# Side-chain recognition between a nanobody and a DUF1508 protein

The target was a DUF1508 domain-containing protein from Pseudomonadaceae: MPGWYEIKELSSGNRRVLLKNTAHGTLLETLAYPTQEAAEQAINSLRSSCAAVERYKRQMSPGGKNFFVIRDNTGAELLTSKLYDSEAAREQAIATIAQAGLSTELRKHA

The starting binder was a nanobody, numbered sequentially along its chain: QLQLVESGGGLVQAGGSMRLSCAASRNIVRWTTGWHRQAPGKQRELVAKILGTITAYADSVKGRFTISRDNTKNTVYLQMNSLKVEDTAVYYCAADSAYSDKTYWGQGTQVTVSS

Structure prediction before any mutation:
């Protein structure tokens, strides 16, 4: 399923990047970046990183929940995922993100 | 929950310098943090903000003010040089949560620039 990116402007004037698809809604949400330019750079980094299997770091929270981190090509952390109830749920999300994250489409955030 | 405590304000002559500090009660590495100010009778306005190496400044302070952050001390700084009377305001520290759309605010510190 194809995905798209959105940039959400917060009331503070900061921006988050969202990756979405029709079936799941929001797949990823980033930090709040201080500028539009930083958010756009984050989209470029996510597009190149989401399909690169070596840029995912799988982790467990102290409470035993599954999550992951995506890193850019320098090894720097781009985002930390939400918590998943199982390894299977996390891995299905990663597979979906790897496909949707290739998108070149940027839509206005509703 | 985050607490922010500003310090370093006071009285300074025009052309002078002053450094403000904002201590955060927890790690702020992934948080966009910054400074706002409110002059008497005016709306609060952004002064500067920082996340990692990314900074942004209000046009009125560019070249005169520098924001920095020491993540090991969970502290945000504002170096203010070439101060003008119009810089007189209460300066507030602000932090945007890494995990929600909530902004946390300090109680403010007064900066008064005399001519």
């Amino acid at each position: 399923m194809p995905g798209w990116y959105e940039i959400k402007e917060l009331s503070s004037g900061n921006r988050r990047v969202l990756l979405k698809n029709t079936a799941h809604g929001t797949l990823l949400e980033t930090l709040a970046y201080p500028t539009q330019e930083a958010a756009e750079q984050a989209i470029n980094s996510l597009r190149s990183s989401c399909a690169a299997v070596e840029r995912y770091k799988r982790q467990m929270s102290p409470g035993g929940k599954n999550f992951f981190v995506i890193r850019d090509n320098t090894g720097a952390e781009l985002l930390t995922s939400k918590l998943y109830d199982s390894e299977a749920a996390r891995e299905q999300a990663i597979a979906t993100i790897a496909q949707a994250g290739l998108s070149t489409e940027l839509r206005k955030h509703a | 929950q985050l607490q922010l405590v500003e310090s370093g304000g006071g009285l300074v002559q025009a052309g002078g310098s002053m450094r403000l500090s904002c201590a955060a009660s927890r790690n702020i590495v992934r948080w966009t943090t910054g400074w706002h100010r409110q002059a008497p009778g005016k709306q609060r306005e952004l002064v500067a903000k920082i996340l990692g190496t990314i900074t942004a400044y209000a046009d009125s302070v560019k070249g005169r003010f520098t924001i920095s952050r020491d993540n090991t001390k969970n502290t945000v700084y504002l170096q203010m040089n070439s101060l003008k009377v119009e810089d007189t305001a209460v300066y507030y520290c602000a932090a945007d949560s890494a995990y929600s759309d909530k902004t946390y605010w300090g109680q403010g510190t007064q900066v008064t620039v005399s001519s």

Every structure and outcome described here came from a computational prediction, and none was measured in a laboratory.

## CDR1 and CDR2 along target residues 31 to 34

The replacement L51H, in CDR2 of the binder, was computed to be highly unfavorable. L51 had rested against the target's Y33 and P34, whereas the histidine variant could not be placed reliably on the target. Tyrosine and proline rings offer a largely nonpolar surface, which probably suited leucine better than a polar imidazole.

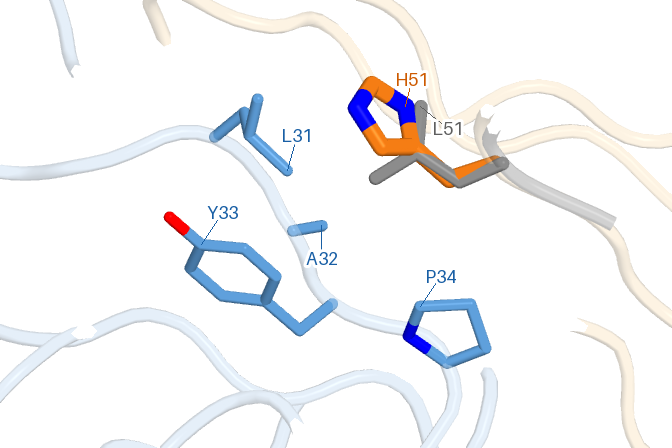
L51H beside target L31, Y33 and P34, with the old side chain in gray, the new one in orange and target residues in blue. Only one of the repeated predictions is pictured each time, with dashes for its possible hydrogen bonds; the text counts only contacts that most of the models share.

With T32F+D101E, computed binding went down steeply. In CDR1, T32 had touched the target's N14 and P34 and hydrogen-bonded to the backbone of its A32. In CDR3, D101 had formed salt bridges with target K8 and R16 and touched L10, while lying near the like-charged E29. The variant had no dependable binding mode. A phenyl ring may have crowded position 32, but the two replacements were not tested separately.

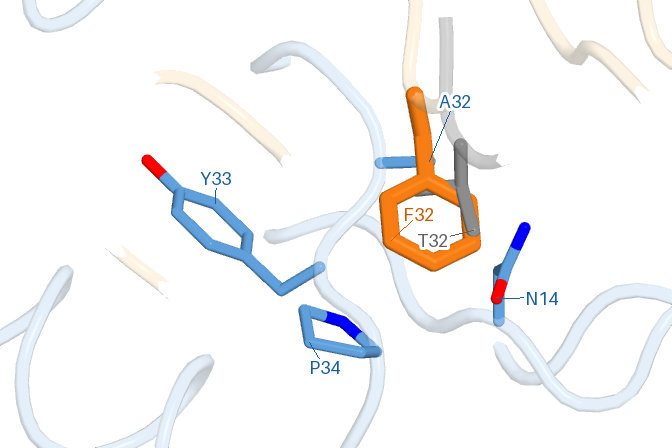
T32F with target N14, A32, Y33 and P34.

R30L, in CDR1, was predicted to weaken binding. The arginine had lain against target L31 and formed a salt bridge with target E77. Leucine touched both residues but could not pair with the carboxylate, a likely reason for the decline.

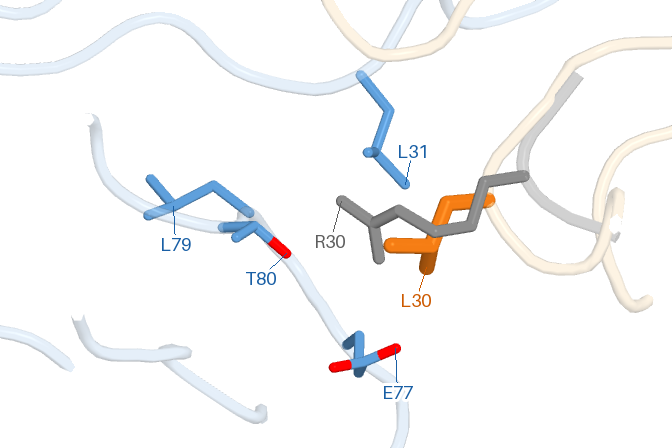
R30L near target L31, E77, L79 and T80.

Computed binding fell sharply with L51F. The leucine's fit against target Y33 and P34 gave way to an uncertain placement of the whole binder. Since phenylalanine is also nonpolar, the site appeared to select for size or shape as well as hydrophobicity.

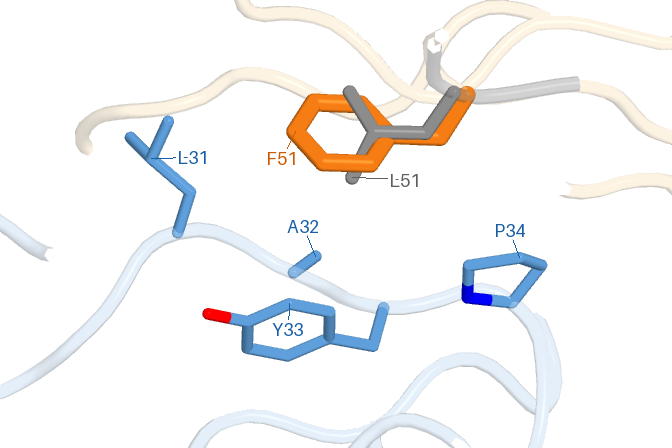
L51F beside target residues L31 to P34.

The pair L51W+S100W was computed to be very unfavorable. Neither the packing of L51 against target Y33 and P34 nor the hydrogen bond from the S100 backbone to target R16 could be followed into the variant, which gave no reliable complex. An oversized ring at position 51 would agree with the phenylalanine result, though either tryptophan could have contributed. The starting sequence remained the best design so far.

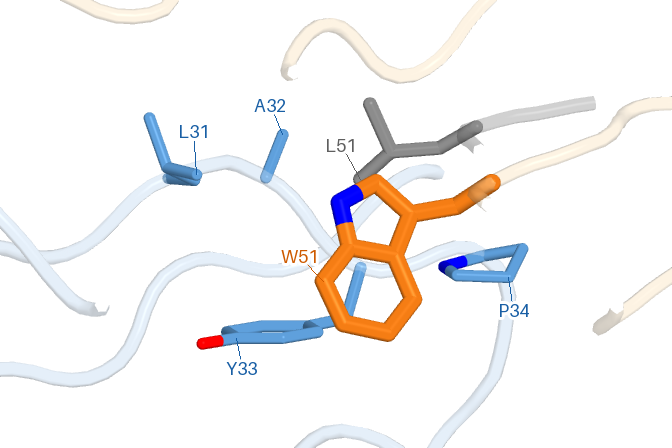
L51W with target L31, A32, Y33 and P34.

## The surface around target L31 and E77

R30T+G52R was predicted to strengthen binding, and it became the best design so far. T30 kept the contact with target L31 but gave up the salt bridge to E77. In CDR2, where glycine had made no steady contact, R52 reached the backbone of target E77 with a hydrogen bond.

CDR3 adjusted too. Its Y99 gained packing against target L31 and a hydrogen bond to E77, while the binder lost the links from D96 to target S12, from the S97 backbone to target R16 and from D101 to target L10. The shorter residue at position 30 may have made room for the tyrosine while R52 added an anchor, but neither replacement could be credited alone.

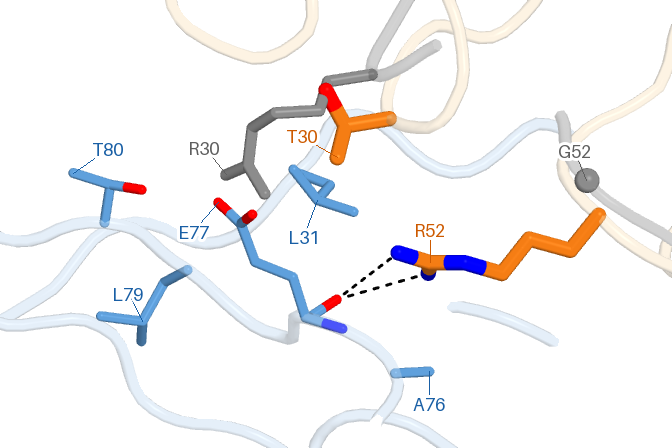
R30T+G52R among target L31, A76, E77, L79 and T80.

On this new background, T30L left computed binding essentially unchanged, and threonine was retained. Leucine touched target E77 as well as L31, and the earlier contacts of binder D96, S97 and D101 returned. However, Y99 lost its hold on target L31 and E77, so the gains and losses may have cancelled.

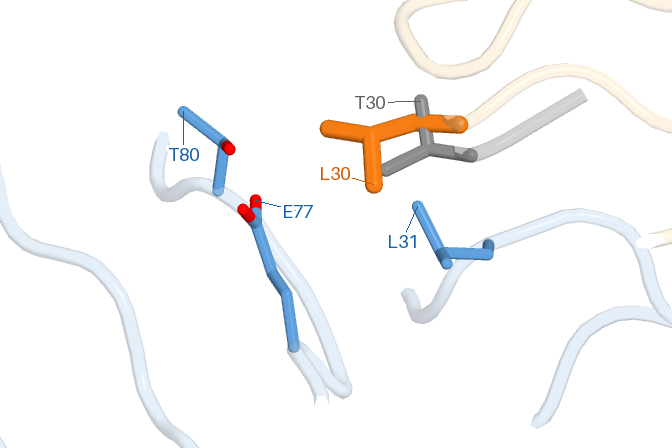
T30L next to target L31, E77 and T80.

Y99P, in CDR3, was computed to be unfavorable. The tyrosine had packed against target L31, L79 and T80 and hydrogen-bonded to E77 and T80, whereas proline only grazed target R16. The contacts of binder D96, S97 and D101 again returned, but apparently could not make up for a residue that supplied both a broad ring and a hydroxyl group.

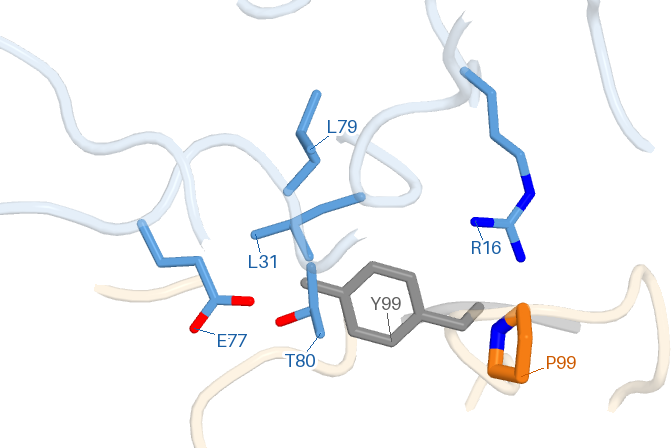
Y99P with target R16, L31, E77, L79 and T80.

## CDR2 side chains and the CDR3 backbone

L51R was predicted to weaken binding greatly, and no trustworthy complex emerged. It put a long, charged side chain where leucine had met target Y33 and P34, probably a poor match for those uncharged rings.

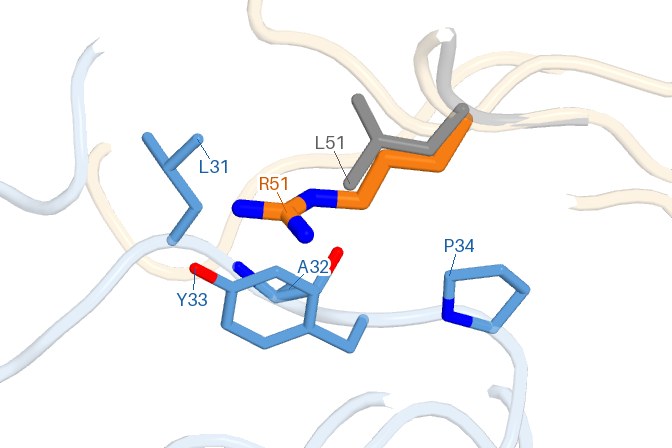
L51R, laid onto the earlier design's pose, beside target L31, Y33 and P34.

R52T also sent computed binding far down. Arginine had hydrogen-bonded to the backbone of target E77, and with threonine the binder's position became uncertain. Threonine can donate a hydrogen bond, but was presumably too short to span the same gap.

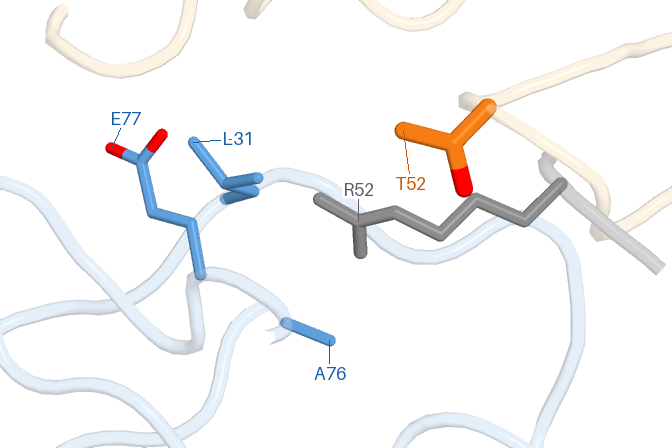
R52T near target L31, A76 and E77.

In CDR3, A98L was computed to be strongly unfavorable. A98 had bonded to target R16 through its backbone, which leucine could in principle also do, yet the variant found no convincing placement. The larger side chain may not have fitted where the loop approached the target.

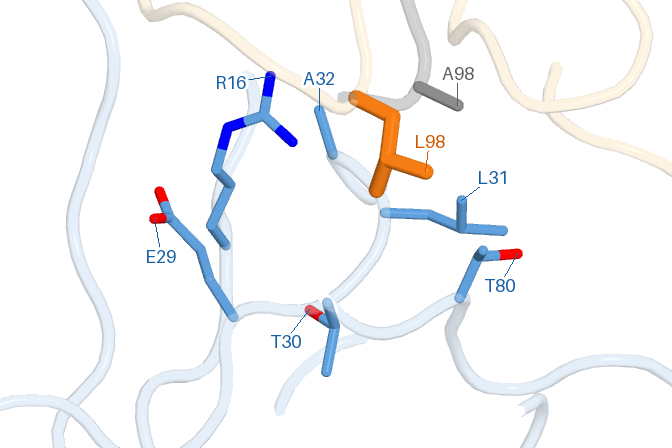
A98L among target R16, E29, T30, L31, A32 and T80.

For L51E+R52G, computed binding dropped a long way, leaving no reliable structure to inspect. The variant brought a carboxylate to the position that had faced target Y33 and P34, and removed the arginine that had reached the backbone of target E77. Both positions had already proved sensitive, so either replacement might have been enough.

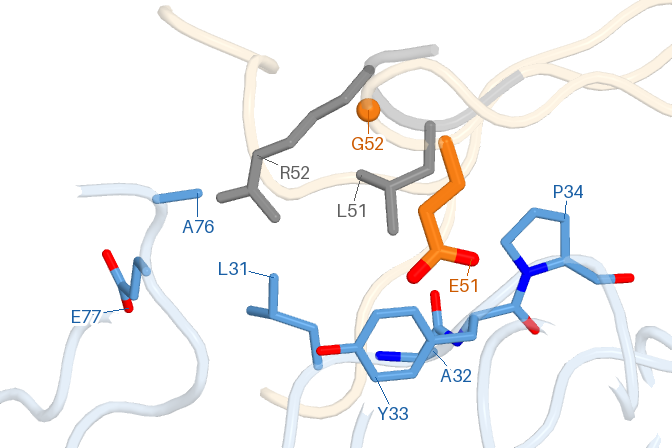
L51E+R52G, laid onto the earlier design's pose, with target Y33, P34, A76 and E77.

I54A, in CDR2, was computed to be favorable and joined R30T+G52R in the best design so far. Isoleucine had touched target P34 and the helical residue A38, while alanine touched only P34. Elsewhere, binder K49 lost its hydrogen bond to the backbone of target P34, and D101 lost its salt bridge to target K8. These losses did not explain the improvement, although a smaller side chain might have eased crowding beside the helix.

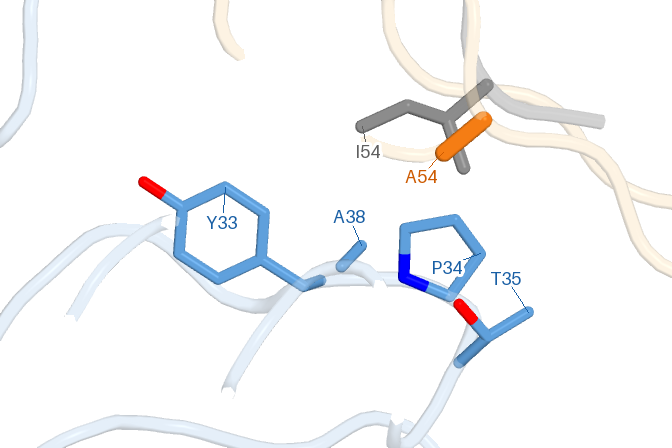
I54A beside target Y33, P34, T35 and A38.

Tried again with A54 in place, L51F was still predicted to weaken binding severely. Leucine had by then been in contact with target L31 as well as Y33 and P34, and phenylalanine once more left the complex ill-defined. Trimming nearby position 54 had evidently not made the ring acceptable.

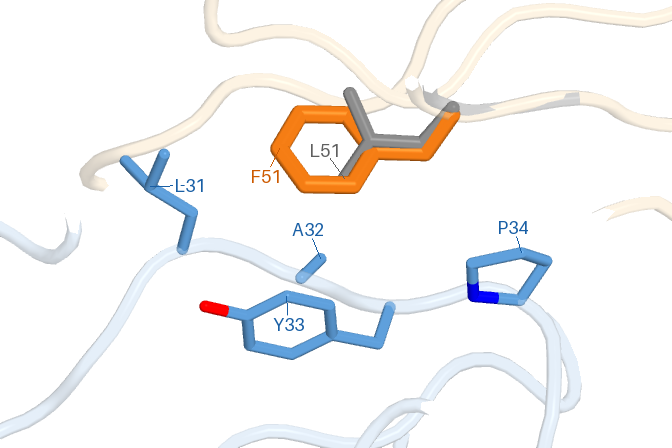
L51F in the A54 background, with target L31, A32, Y33 and P34.

## Polar contacts at target N14, R16 and E77

The charge reversal D96R, in CDR3, drove computed binding steeply down. Aspartate had hydrogen-bonded to target N14, and the arginine variant could not be positioned with any certainty. A short acceptor had become a long, positive donor, which may have both broken that bond and been repelled by the target's nearby R16.

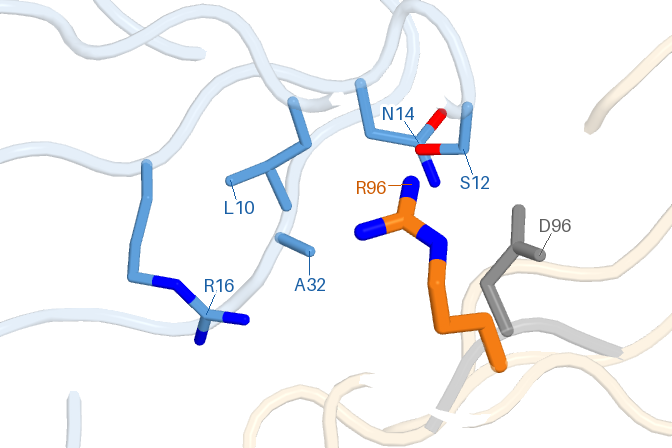
D96R, laid onto the earlier design's pose, near target S12, N14 and R16.

A98G was computed to be very unfavorable. The backbone hydrogen bond to target R16 survived, and binder D96 even regained its bond to target S12, so the contacts did not account for the result. Glycine may have made the loop too flexible. Together with A98L, this suggested that position 98 was best served by a methyl group.

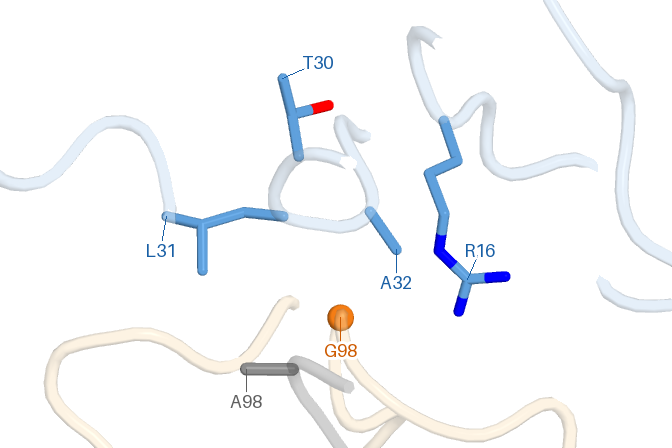
A98G with target R16, T30, L31 and A32.

T30R+Y99R was predicted to weaken binding by a wide margin. R30 restored the salt bridge to target E77, and CDR3 recovered polar contacts with target K8, S12 and R16. However, R99 merely brushed R16, whereas tyrosine had covered the target's T30, L31, L79 and T80 and bonded to E77 and the T80 backbone. Binder R52 also lost its packing against target A76. Losing the tyrosine was a plausible cause, given Y99P, but this variant did not separate the two replacements.

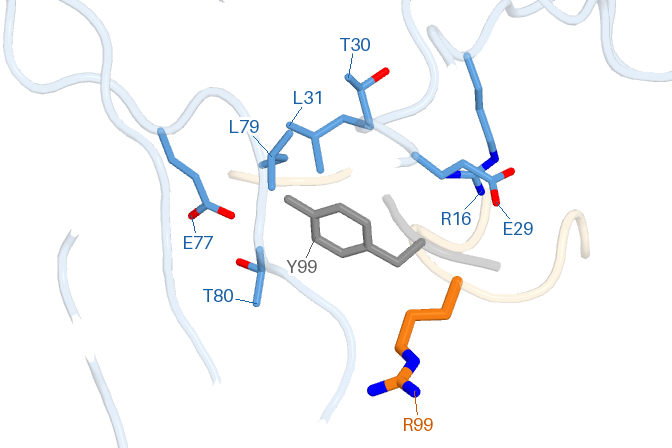
Y99R among target R16, T30, L31, E77, L79 and T80.

With R52K, computed binding went down sharply. Lysine preserved the positive charge and the hydrogen bond to the backbone of target E77, but lacked arginine's contact with A76. Charge alone therefore seemed insufficient, and the reach and flat face of the guanidinium group probably mattered.

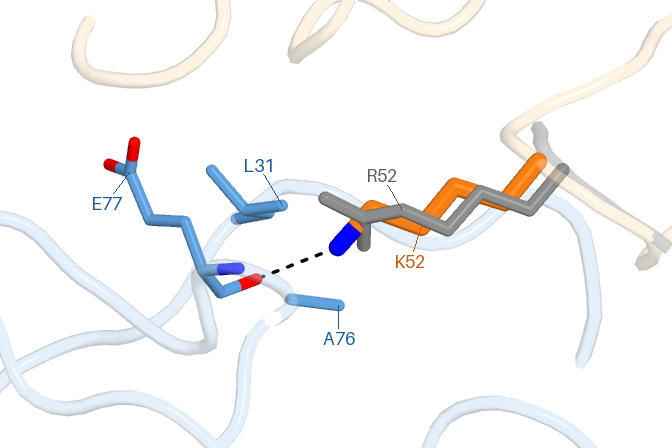
R52K beside target L31, A76 and E77.

## CDR1 between target N14 and P34

T32V was predicted to strengthen binding and was carried forward. Exchanging a hydroxyl for a methyl group removed the hydrogen bond to the backbone of target A32, but added Y33 to the existing contacts with target N14 and P34. Target A32 gained a backbone-to-backbone bond with binder A98, and K49 regained its bond to the backbone of target P34. Valine thus seemed to improve nonpolar packing at nearly the same size, while the target backbone found another partner.

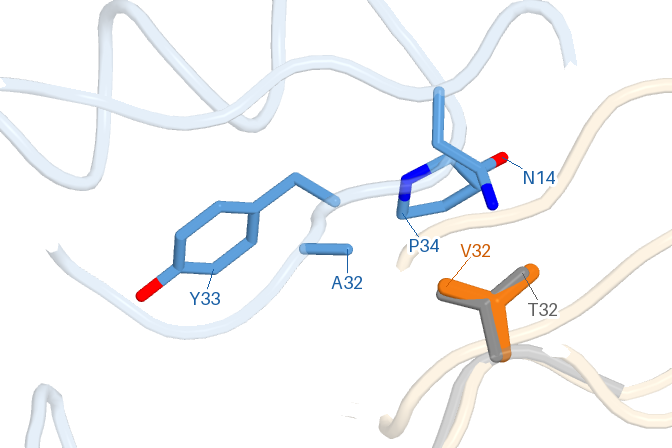
T32V with target N14, A32, Y33 and P34.

## The interface as a whole

The best design overall carried R30T+T32V+G52R+I54A. Its interface was modelled with confidence, and its computed binding was far above that of the starting nanobody.

Its sequence was: QLQLVESGGGLVQAGGSMRLSCAASRNIVTWVTGWHRQAPGKQRELVAKILRTATAYADSVKGRFTISRDNTKNTVYLQMNSLKVEDTAVYYCAADSAYSDKTYWGQGTQVTVSS

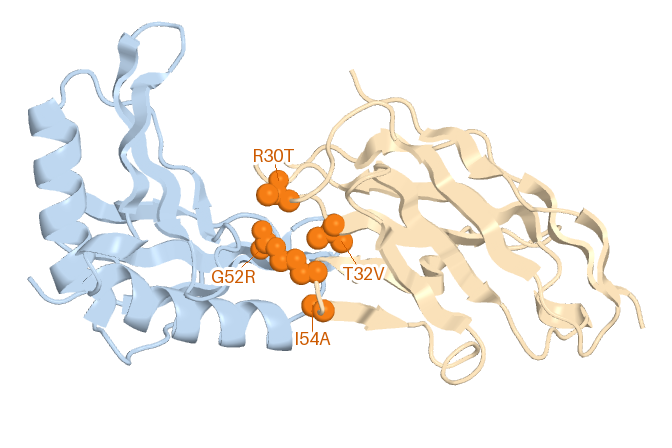
The whole final complex, with the target in pale blue, the binder in pale orange and the side chains that differ from the start as orange spheres.

The predictions favored compact, nonpolar binder side chains around the target's Y33 and P34: valine at position 32, leucine at 51 and alanine at 54. Around target L31 and residues 76 to 80, they favored arginine at binder position 52 and tyrosine at 99, each combining packing with hydrogen bonding. With R52 present, position 30 accepted threonine or leucine about equally. The preferred design also kept binder K49 and D96 bonded to target N14, and the backbones of A98 and S100 bonded to target R16.

The predictions disfavored aromatic or charged residues at binder position 51, threonine or lysine at 52, arginine at 96, glycine or leucine at 98, and removal of the tyrosine at 99. Overall, they appeared to reward close fit and hydrogen bonds to the target's backbone more than salt bridges, none of which remained in the best design.